Side-chain swaps in a minibinder directed at EchA8

The target is EchA8, a putative bacterial enoyl-CoA hydratase. The site comprises a β-strand near its N-terminus and the neighbouring helices and loops, and the binder is a 75-residue miniprotein. All structures and binding effects described here are computed estimates that would have to be confirmed by experiment.

Target sequence: MIESMEKPSIATLFGYCLGGGLELPLACHFRLAADTGASIGLPEVELGVVPAWGGTARLTRCVGRNHALDLMLRARKIDGHEALKIGLVHSVHPLAQLKAAANALARELAAMPPLAVAGILRCVVGAGAASLQDALAEERRAVLRCAGTREQQEGFAAFLAKRKPVFAGG

Starting binder sequence: GGETVTITVPLDELADYLLARPPDARAVVIENLGDLTFRARVFTADGDDASAEYALVLDPDDPGTPVTVTVRRLN

Co-folded model of the target and the binder:
């Protein structure tokens, strides 16, 4: 599943992002939208059906029960600014800059230490379905996977030397 | 130019496919193109451009079966 992927995923939203067109982006870790020209929603109730590709669970986890019910039961189609306001997307951009913004975020995240990134993704994505005790146990495992690694050593060395760390390839 | 290969996988397996190609994948961008069509771009640690790019089409033809995605590498 995209949601359980241990590498960051970033979706961009422009034009019609409805039903399955929103459900795959909802499985991504980040969503960026065009500030104008995006139409975002899960309007399947207008067809007499429910979102079938995880939209009921993922939209609710993303924006909370109140916004999720408003969007799905009323078949609302919202723009990028409202999506930002309710927490559905992380940022909005002019359309001409949307691809570049997503690529820049991807390059930034790709340069981060992969074991720490994987640990954070697993902890954050898993927290919504776990007891607090299980979530804290997963956090401890993520901490231990980073201990004694080349990435930890580089991070500490760079910090002490007041330089930018380099986490490329292990 | 080499030959393009088109495959169909369950949607649940898409992540494993994208991350295996290339083997040093670090991040993925998924661009919504409409009509259940997407473009995936896969980034590595040290490239300014995506190292792999894919056309993705989600196929909901049979509501009684798992959703599948048709994947074609573009580069």
């Amino acid at each position: 599943m995209i949601e359980s992927m241990e590498k960051p995923s970033i979706a961009t939203l422009f034009g019609y992002c409805l039903g399955g067109g929103l459900e795959l982006p909802l499985a991504c870790h980040f969503r960026l939208a065009a500030d104008t020209g995006a139409s975002i929603g899960l309007p399947e109730v207008e067809l007499g059906v429910v979102p079938a590709w995880g939209g009921t669970a993922r939209l609710t986890r993303c924006v909370g029960r109140n916004h999720a019910l408003d969007l799905m039961l009323r078949a609302r189609k919202i723009d990028g600014h409202e999506a930002l306001k309710i927490g559905l997307v992380h940022s909005v951009h002019p359309l001409a800059q949307l691809k570049a913004a997503a690529n820049a975020l991807a390059r930034e995240l790709a340069a981060m230490p992969p074991l720490a990134v994987a640990g954070i993704l697993r902890c954050v994505v898993g927290a919504g379905a776990a007891s607090l005790q299980d979530a804290l146990a997963e956090e401890r495992r993520a901490v231990l996977r980073c201990a004694g690694t080349r990435e930890q050593q580089e991070g500490f060395a760079a910090f002490l030397a007041k330089r930018k760390p380099v986490f490329a390839g292990g | 130019g080499g030959e393009t290969v088109t495959i169909t996988v369950p949607l649940d397996e898409l992540a494993d496919y994208l991350l295996a190609r290339p083997p040093d994948a670090r991040a993925v961008v998924i661009e919504n193109l409409g009509d259940l069509t997407f473009r995936a771009r896969v980034f590595t640690a040290d490239g300014d451009d995506a190292s792999a790019e894919y056309a993705l089409v989600l196929d909901p033809d049979d509501p009684g079966t798992p959703v599948t995605v048709t994947v074609r590498r573009l580069n």

In the starting model, the binder's second strand pairs with the target backbone at Pro8, Ile10 and Thr12. The binder's helix lies against the target's N-terminal residues, and other binder side chains reach the target's Leu24, Trp53 and the helix running through Ala106. Each step applies one or more swaps to the incumbent, the best design so far, and is judged against it.

Step 1. If L14M/L58D is applied, predicted binding falls sharply. Binder Leu58, on the fourth strand, rests against target Leu24 and Trp53, whereas Asp58 keeps no stable contact. In the binder's helix, Met14 meets target Leu24 where Leu14 met Ile2. The pose shifts, and contacts with target Met1 and Met5 are lost. A carboxylate is probably ill suited to the nonpolar patch, but the two swaps are not tested separately. Neither is kept.

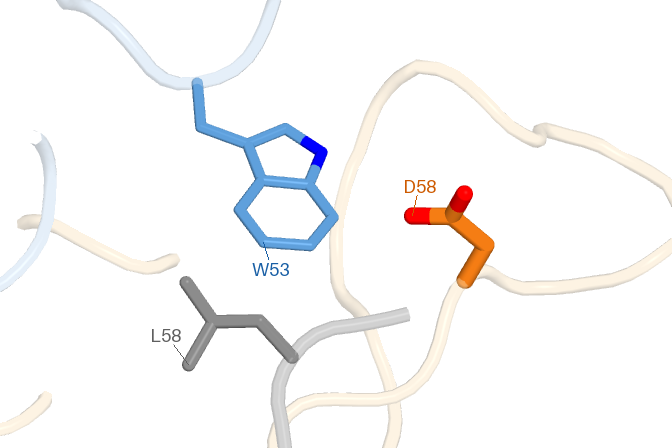
L58D near target Trp53, with the old binder superposed on the new pose, the old side chain in gray, the new one in orange and target residues in blue. These views use one predicted model apiece and draw its polar contacts as dashes; some don't hold up in repeat predictions, and the text doesn't count them.

Step 2. Swap L11I; predicted standing against the incumbent: roughly level. Leucine and isoleucine at this position in the binder's helix both only graze target Leu24. An exchange of similar hydrophobic groups at so light a contact would be expected to matter little. Leu11 stays.

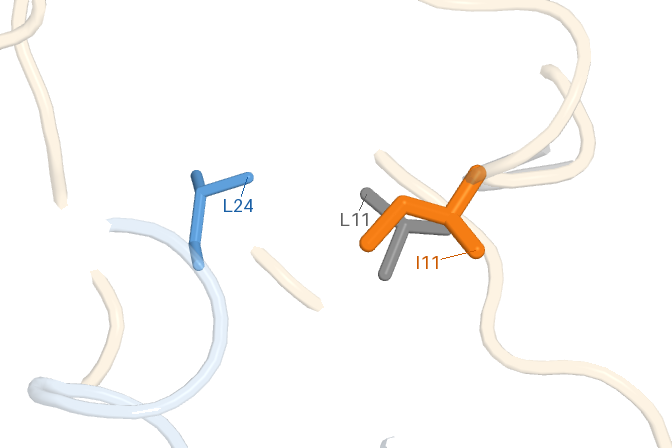
L11I beside target Leu24.

Step 3. D12K/F38N versus the incumbent in predicted binding: advantage to the incumbent. Binder Phe38, on the third strand, covers target Gly21, Leu24 and Pro25, while the smaller, polar Asn38 only brushes Leu24. Binder Lys12 lacks the backbone hydrogen bond that Asp12 makes with target Met1, and the binder's helix loses touch with target Ile2. Removing the aromatic cover is a plausible cause, although the lysine may contribute. Both swaps are dropped.

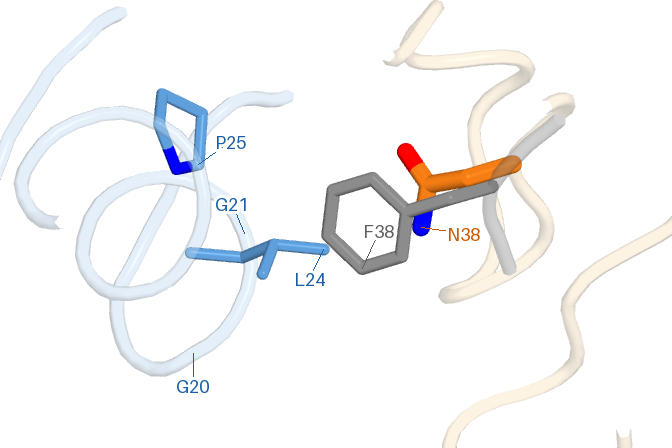
F38N with target Gly20, Gly21, Leu24 and Pro25.

Step 4. With V28M/I30E applied, binding is predicted to drop steeply. The variant cannot be placed on the target with confidence, so its contacts are unknown. Both positions lie on the binder's pairing strand: Val28 hydrogen-bonds through its backbone to target Pro8 and Ile10, and Ile30 to Ile10 and Thr12. The Ile30 side chain also nestles against target Leu24 and Cys28. Burying a glutamate there would probably be costly, though the longer methionine could also interfere. The incumbent stands.

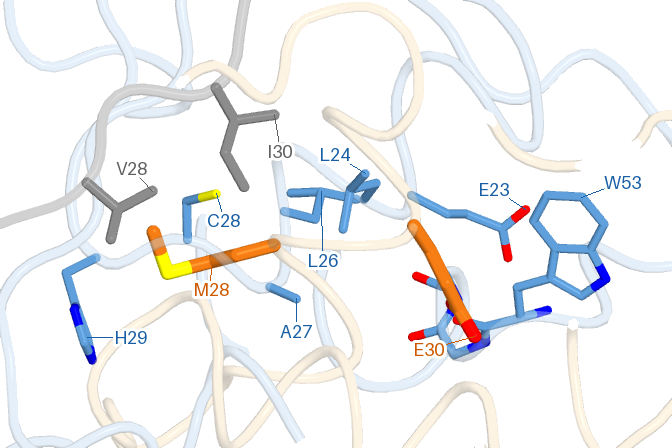
V28M/I30E, with the variant superposed on the earlier design's pose, near target residues including Leu24, Ala27, Cys28 and Trp53.

Step 5. Swap D12G; predicted standing against the incumbent: outperforms it. Binder Gly12 gives up the hydrogen bond to target Met1 and sits lightly by target Ala27 and Arg58. Binder Leu14 and Ala15 release the target's N-terminal segment, while binder Leu11 now presses against target Glu23, Leu24 and Trp53. Removing the side chain may let the helix settle onto this patch. Leaving Met1 is unlikely to be the whole explanation, since the variants in steps 1 and 3 also lose that bond. D12G is carried forward.

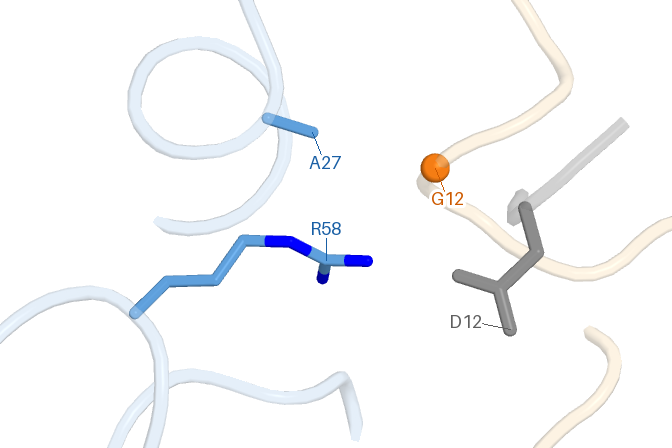
D12G near target Ala27 and Arg58, with the old binder superposed on the new pose.

Step 6. D24R/D62S versus the incumbent in predicted binding: advantage to the variant. Both swaps fall in binder loops. Ser62 retains the backbone hydrogen bond that Asp62 makes to target Trp53 and adds close contact with that residue, perhaps because a small neutral group sits more easily by an indole ring. Position 24 has no persistent target contact as either aspartate or arginine. The pair also makes the binder less negative, and the gain cannot be assigned to either swap alone. Both are carried forward.

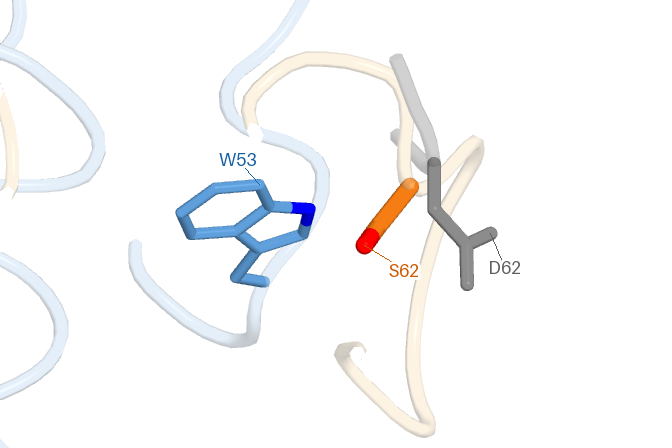
D62S beside target Trp53.

Step 7. If L11A is applied, predicted binding goes down by a large margin. Of the three target residues that binder Leu11 touches, Ala11 keeps Trp53 but loses Glu23 and Leu24. Binder Leu14 also leaves target Leu24, and the helix returns to target Met1, Ile2 and Met5. A methyl group appears too small to hold the helix on the patch, and the recovered N-terminal contacts do not compensate. Leu11 is retained.

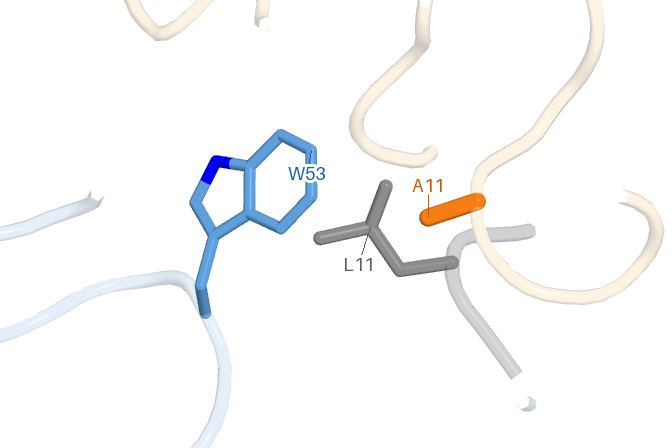
L11A near target Trp53, with the old binder superposed on the new pose.

Step 8. Substitution set N32P/A55R; predicted standing against the incumbent: far below it. Binder Asn32 pairs with the backbone of target Thr12, hydrogen-bonds to the backbone of Tyr16 and lies against Cys17. Pro32 makes only glancing contact with target Thr12, Phe14 and Pro25. The contact between binder Phe38 and target Gly21 disappears, as does the hydrogen bond from binder Ser62 to target Trp53. Binder position 55, on the fourth strand, has no lasting contact before or after, so suspicion falls on the proline. Neither swap is kept.

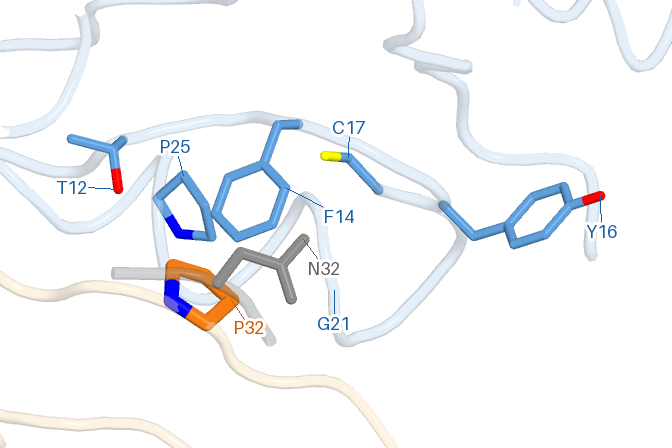
N32P with target Thr12, Phe14, Tyr16, Cys17, Gly21 and Pro25.

Step 9. N32P alone versus the incumbent in predicted binding: a large advantage to the incumbent. The proline is thus enough to cause a major loss without A55R. It again forfeits the hydrogen bonds to target Thr12 and Tyr16, and binder Leu36 comes away from target Gly20 and Trp53. Proline has neither a backbone NH nor a polar side chain, so it probably cuts the strand pairing short. New contacts from binder Leu56 and Val69 to target Trp53 do not offset this. Asn32 stays.

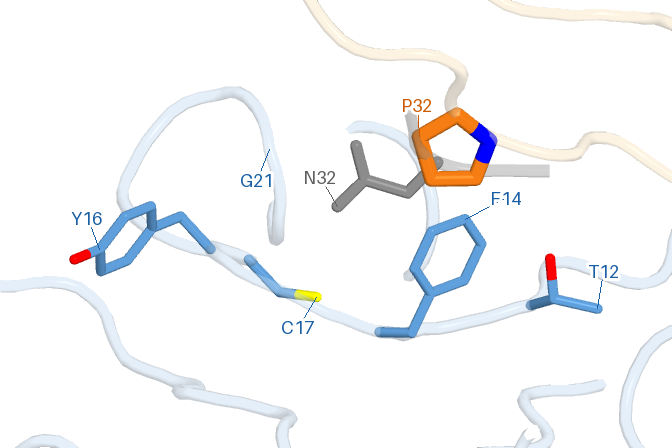
N32P with target Thr12, Phe14, Tyr16, Cys17 and Gly21.

Step 10. If G64A is applied, predicted binding stays about flat. This binder loop position skims target Ala52 and Trp53 with either residue, so the added methyl group seems neither to fill a gap nor to clash. The swap is not adopted.

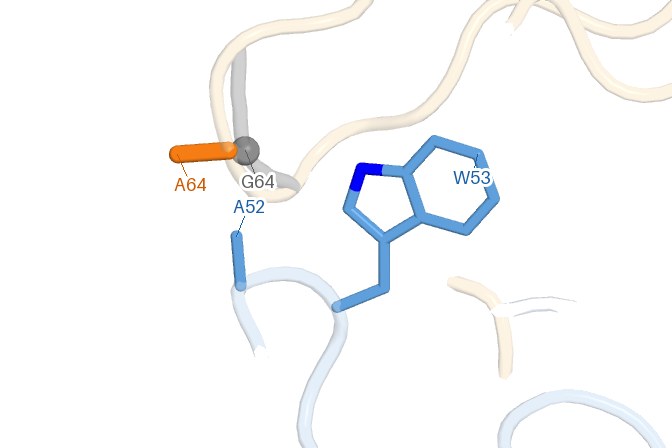
G64A near target Ala52 and Trp53.

Step 11. Substitution set R41F/T65D; predicted standing against the incumbent: about equal. On the binder's third strand, Phe41 keeps the contact with target Lys99 and removes the like-charge pairing that Arg41 has with it, but loses a hydrogen bond to target Asn103. In the binder loop, Asp65 gains a backbone hydrogen bond with target Ala52 and leans on Trp53, both of which Thr65 hardly reaches. Gains and losses may cancel, or each may be small. The incumbent is unchanged.

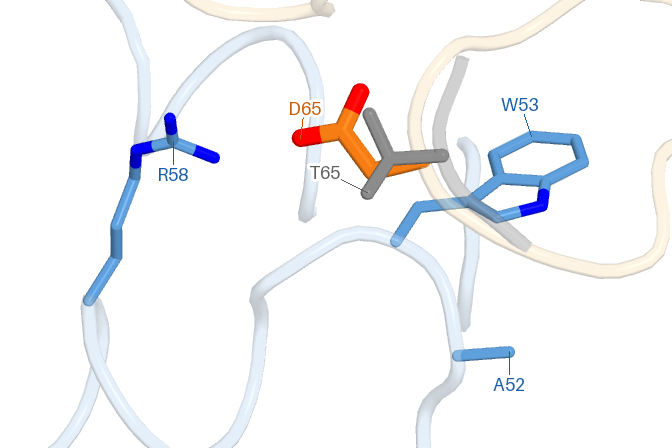
T65D with target Ala52, Trp53 and Arg58.

Step 12. V29F versus the incumbent in predicted binding: the incumbent leads by a wide margin. Binder Val29, on the pairing strand, fits against target Ile10 and Ala102. Phe29 loses Ile10 and spreads over target Thr12, Lys99, Ala102 and Asn103. Meanwhile binder Leu11 and Leu14 leave target Leu24, and the helix reverts to the target's N-terminus, much as in step 7. The ring touches more residues but is probably too bulky, dislodging the binder elsewhere. Val29 is retained.

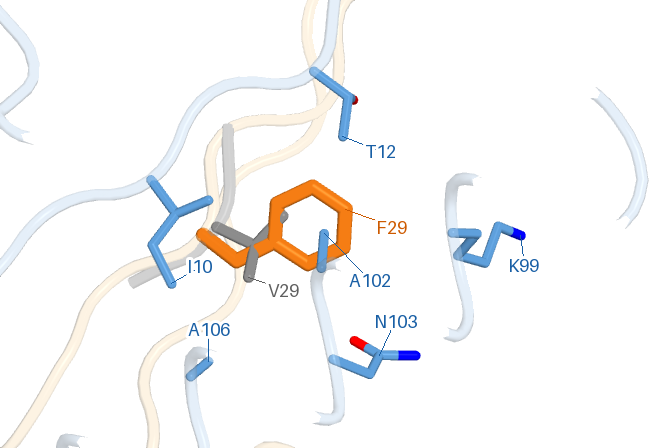
V29F with target Ile10, Thr12, Lys99, Ala102, Asn103 and Ala106.

Step 13. If L11I is applied to the present incumbent, predicted binding hardly moves. Unlike in step 2, this binder position is now well engaged, and isoleucine preserves the contacts with target Glu23, Leu24 and Trp53. Taken with L11A, this suggests that hydrophobic bulk matters more here than branching. Leu11 stays.

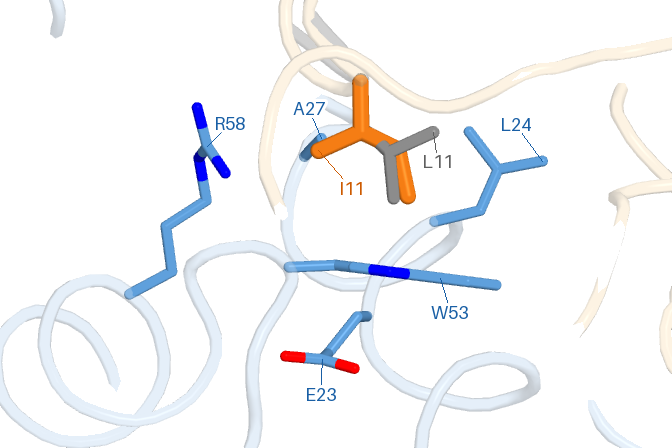
L11I with target Glu23, Leu24, Ala27, Trp53 and Arg58.

Step 14. Substitution set L11I/G64A; predicted standing against the incumbent: essentially matches it. Binder Ile11 holds the same target partners as leucine, and binder Ala64 remains at the fringe of target Ala52 and Trp53. Binder Leu58 loses its contact with target Leu24 at no evident cost. Two individually neutral swaps remain neutral together, and neither is kept.

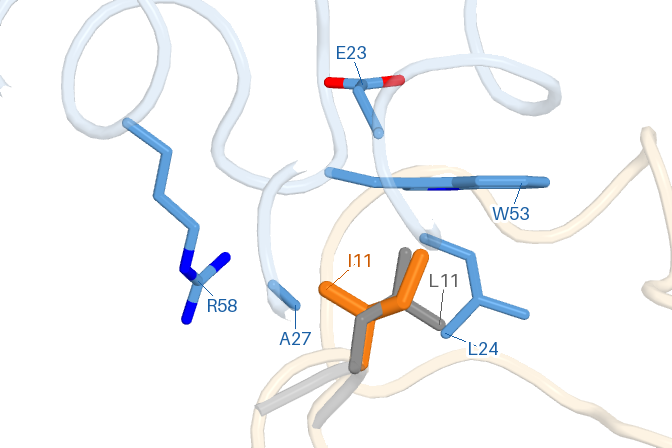
L11I, in the double variant, with target Glu23, Leu24, Ala27, Trp53 and Arg58.

Step 15. V67I versus the incumbent in predicted binding: close to a tie. Both side chains, on the binder's fifth strand, lie against target Trp53, and binder Asn32 picks up a hydrogen bond to the backbone of target Gly21. Valine apparently supplies enough contact already. The swap is not adopted.

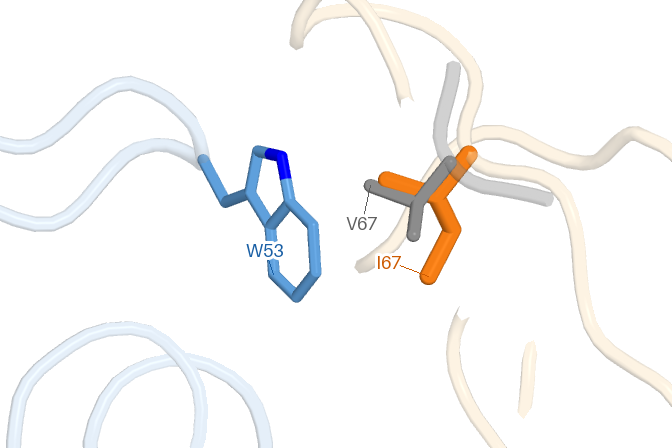
V67I beside target Trp53.

The best design overall is that of step 6, which carries D12G/D24R/D62S. It is predicted to bind far better than the starting design, and its interface is modelled with confidence.

Final binder sequence: GGETVTITVPLGELADYLLARPPRARAVVIENLGDLTFRARVFTADGDDASAEYALVLDPDSPGTPVTVTVRRLN

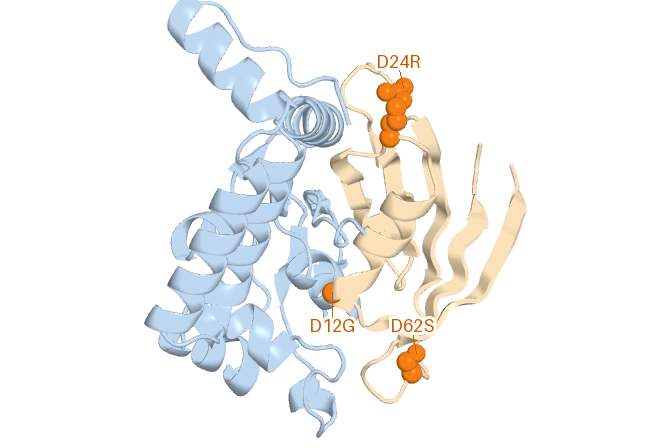
The final complex, with the target in pale blue, the binder in pale orange and the side chains that differ from the start as orange spheres.

The predictions favor a binder that pairs a strand with the target backbone at Pro8, Ile10 and Thr12. Binder Val28, Ile30 and Asn32 provide this pairing, with Asn32 also bonding to target Tyr16, and a compact Val29 fits against target Ile10 and Ala102. They also favor nonpolar cover over target Leu24 and Trp53: leucine or isoleucine at binder position 11, valine or isoleucine at 67, and retention of Phe38 and Leu58. Glycine is preferred to aspartate at binder position 12, and Arg24 with Ser62 is preferred as a pair. Binder Arg26, Phe43 and Asp48 contact the target around Ala106 to Pro114, but their importance is untested.

On the binder, the predictions argue against proline at 32, a bulky aromatic at 29 and shortening position 11 to alanine. Charged or polar replacements at 30, 38 and 58 also look unfavorable, although each is seen only alongside a second swap. Contacts with the target's first few residues appear to be a poor trade for seating the binder's helix on target Leu24 and Trp53.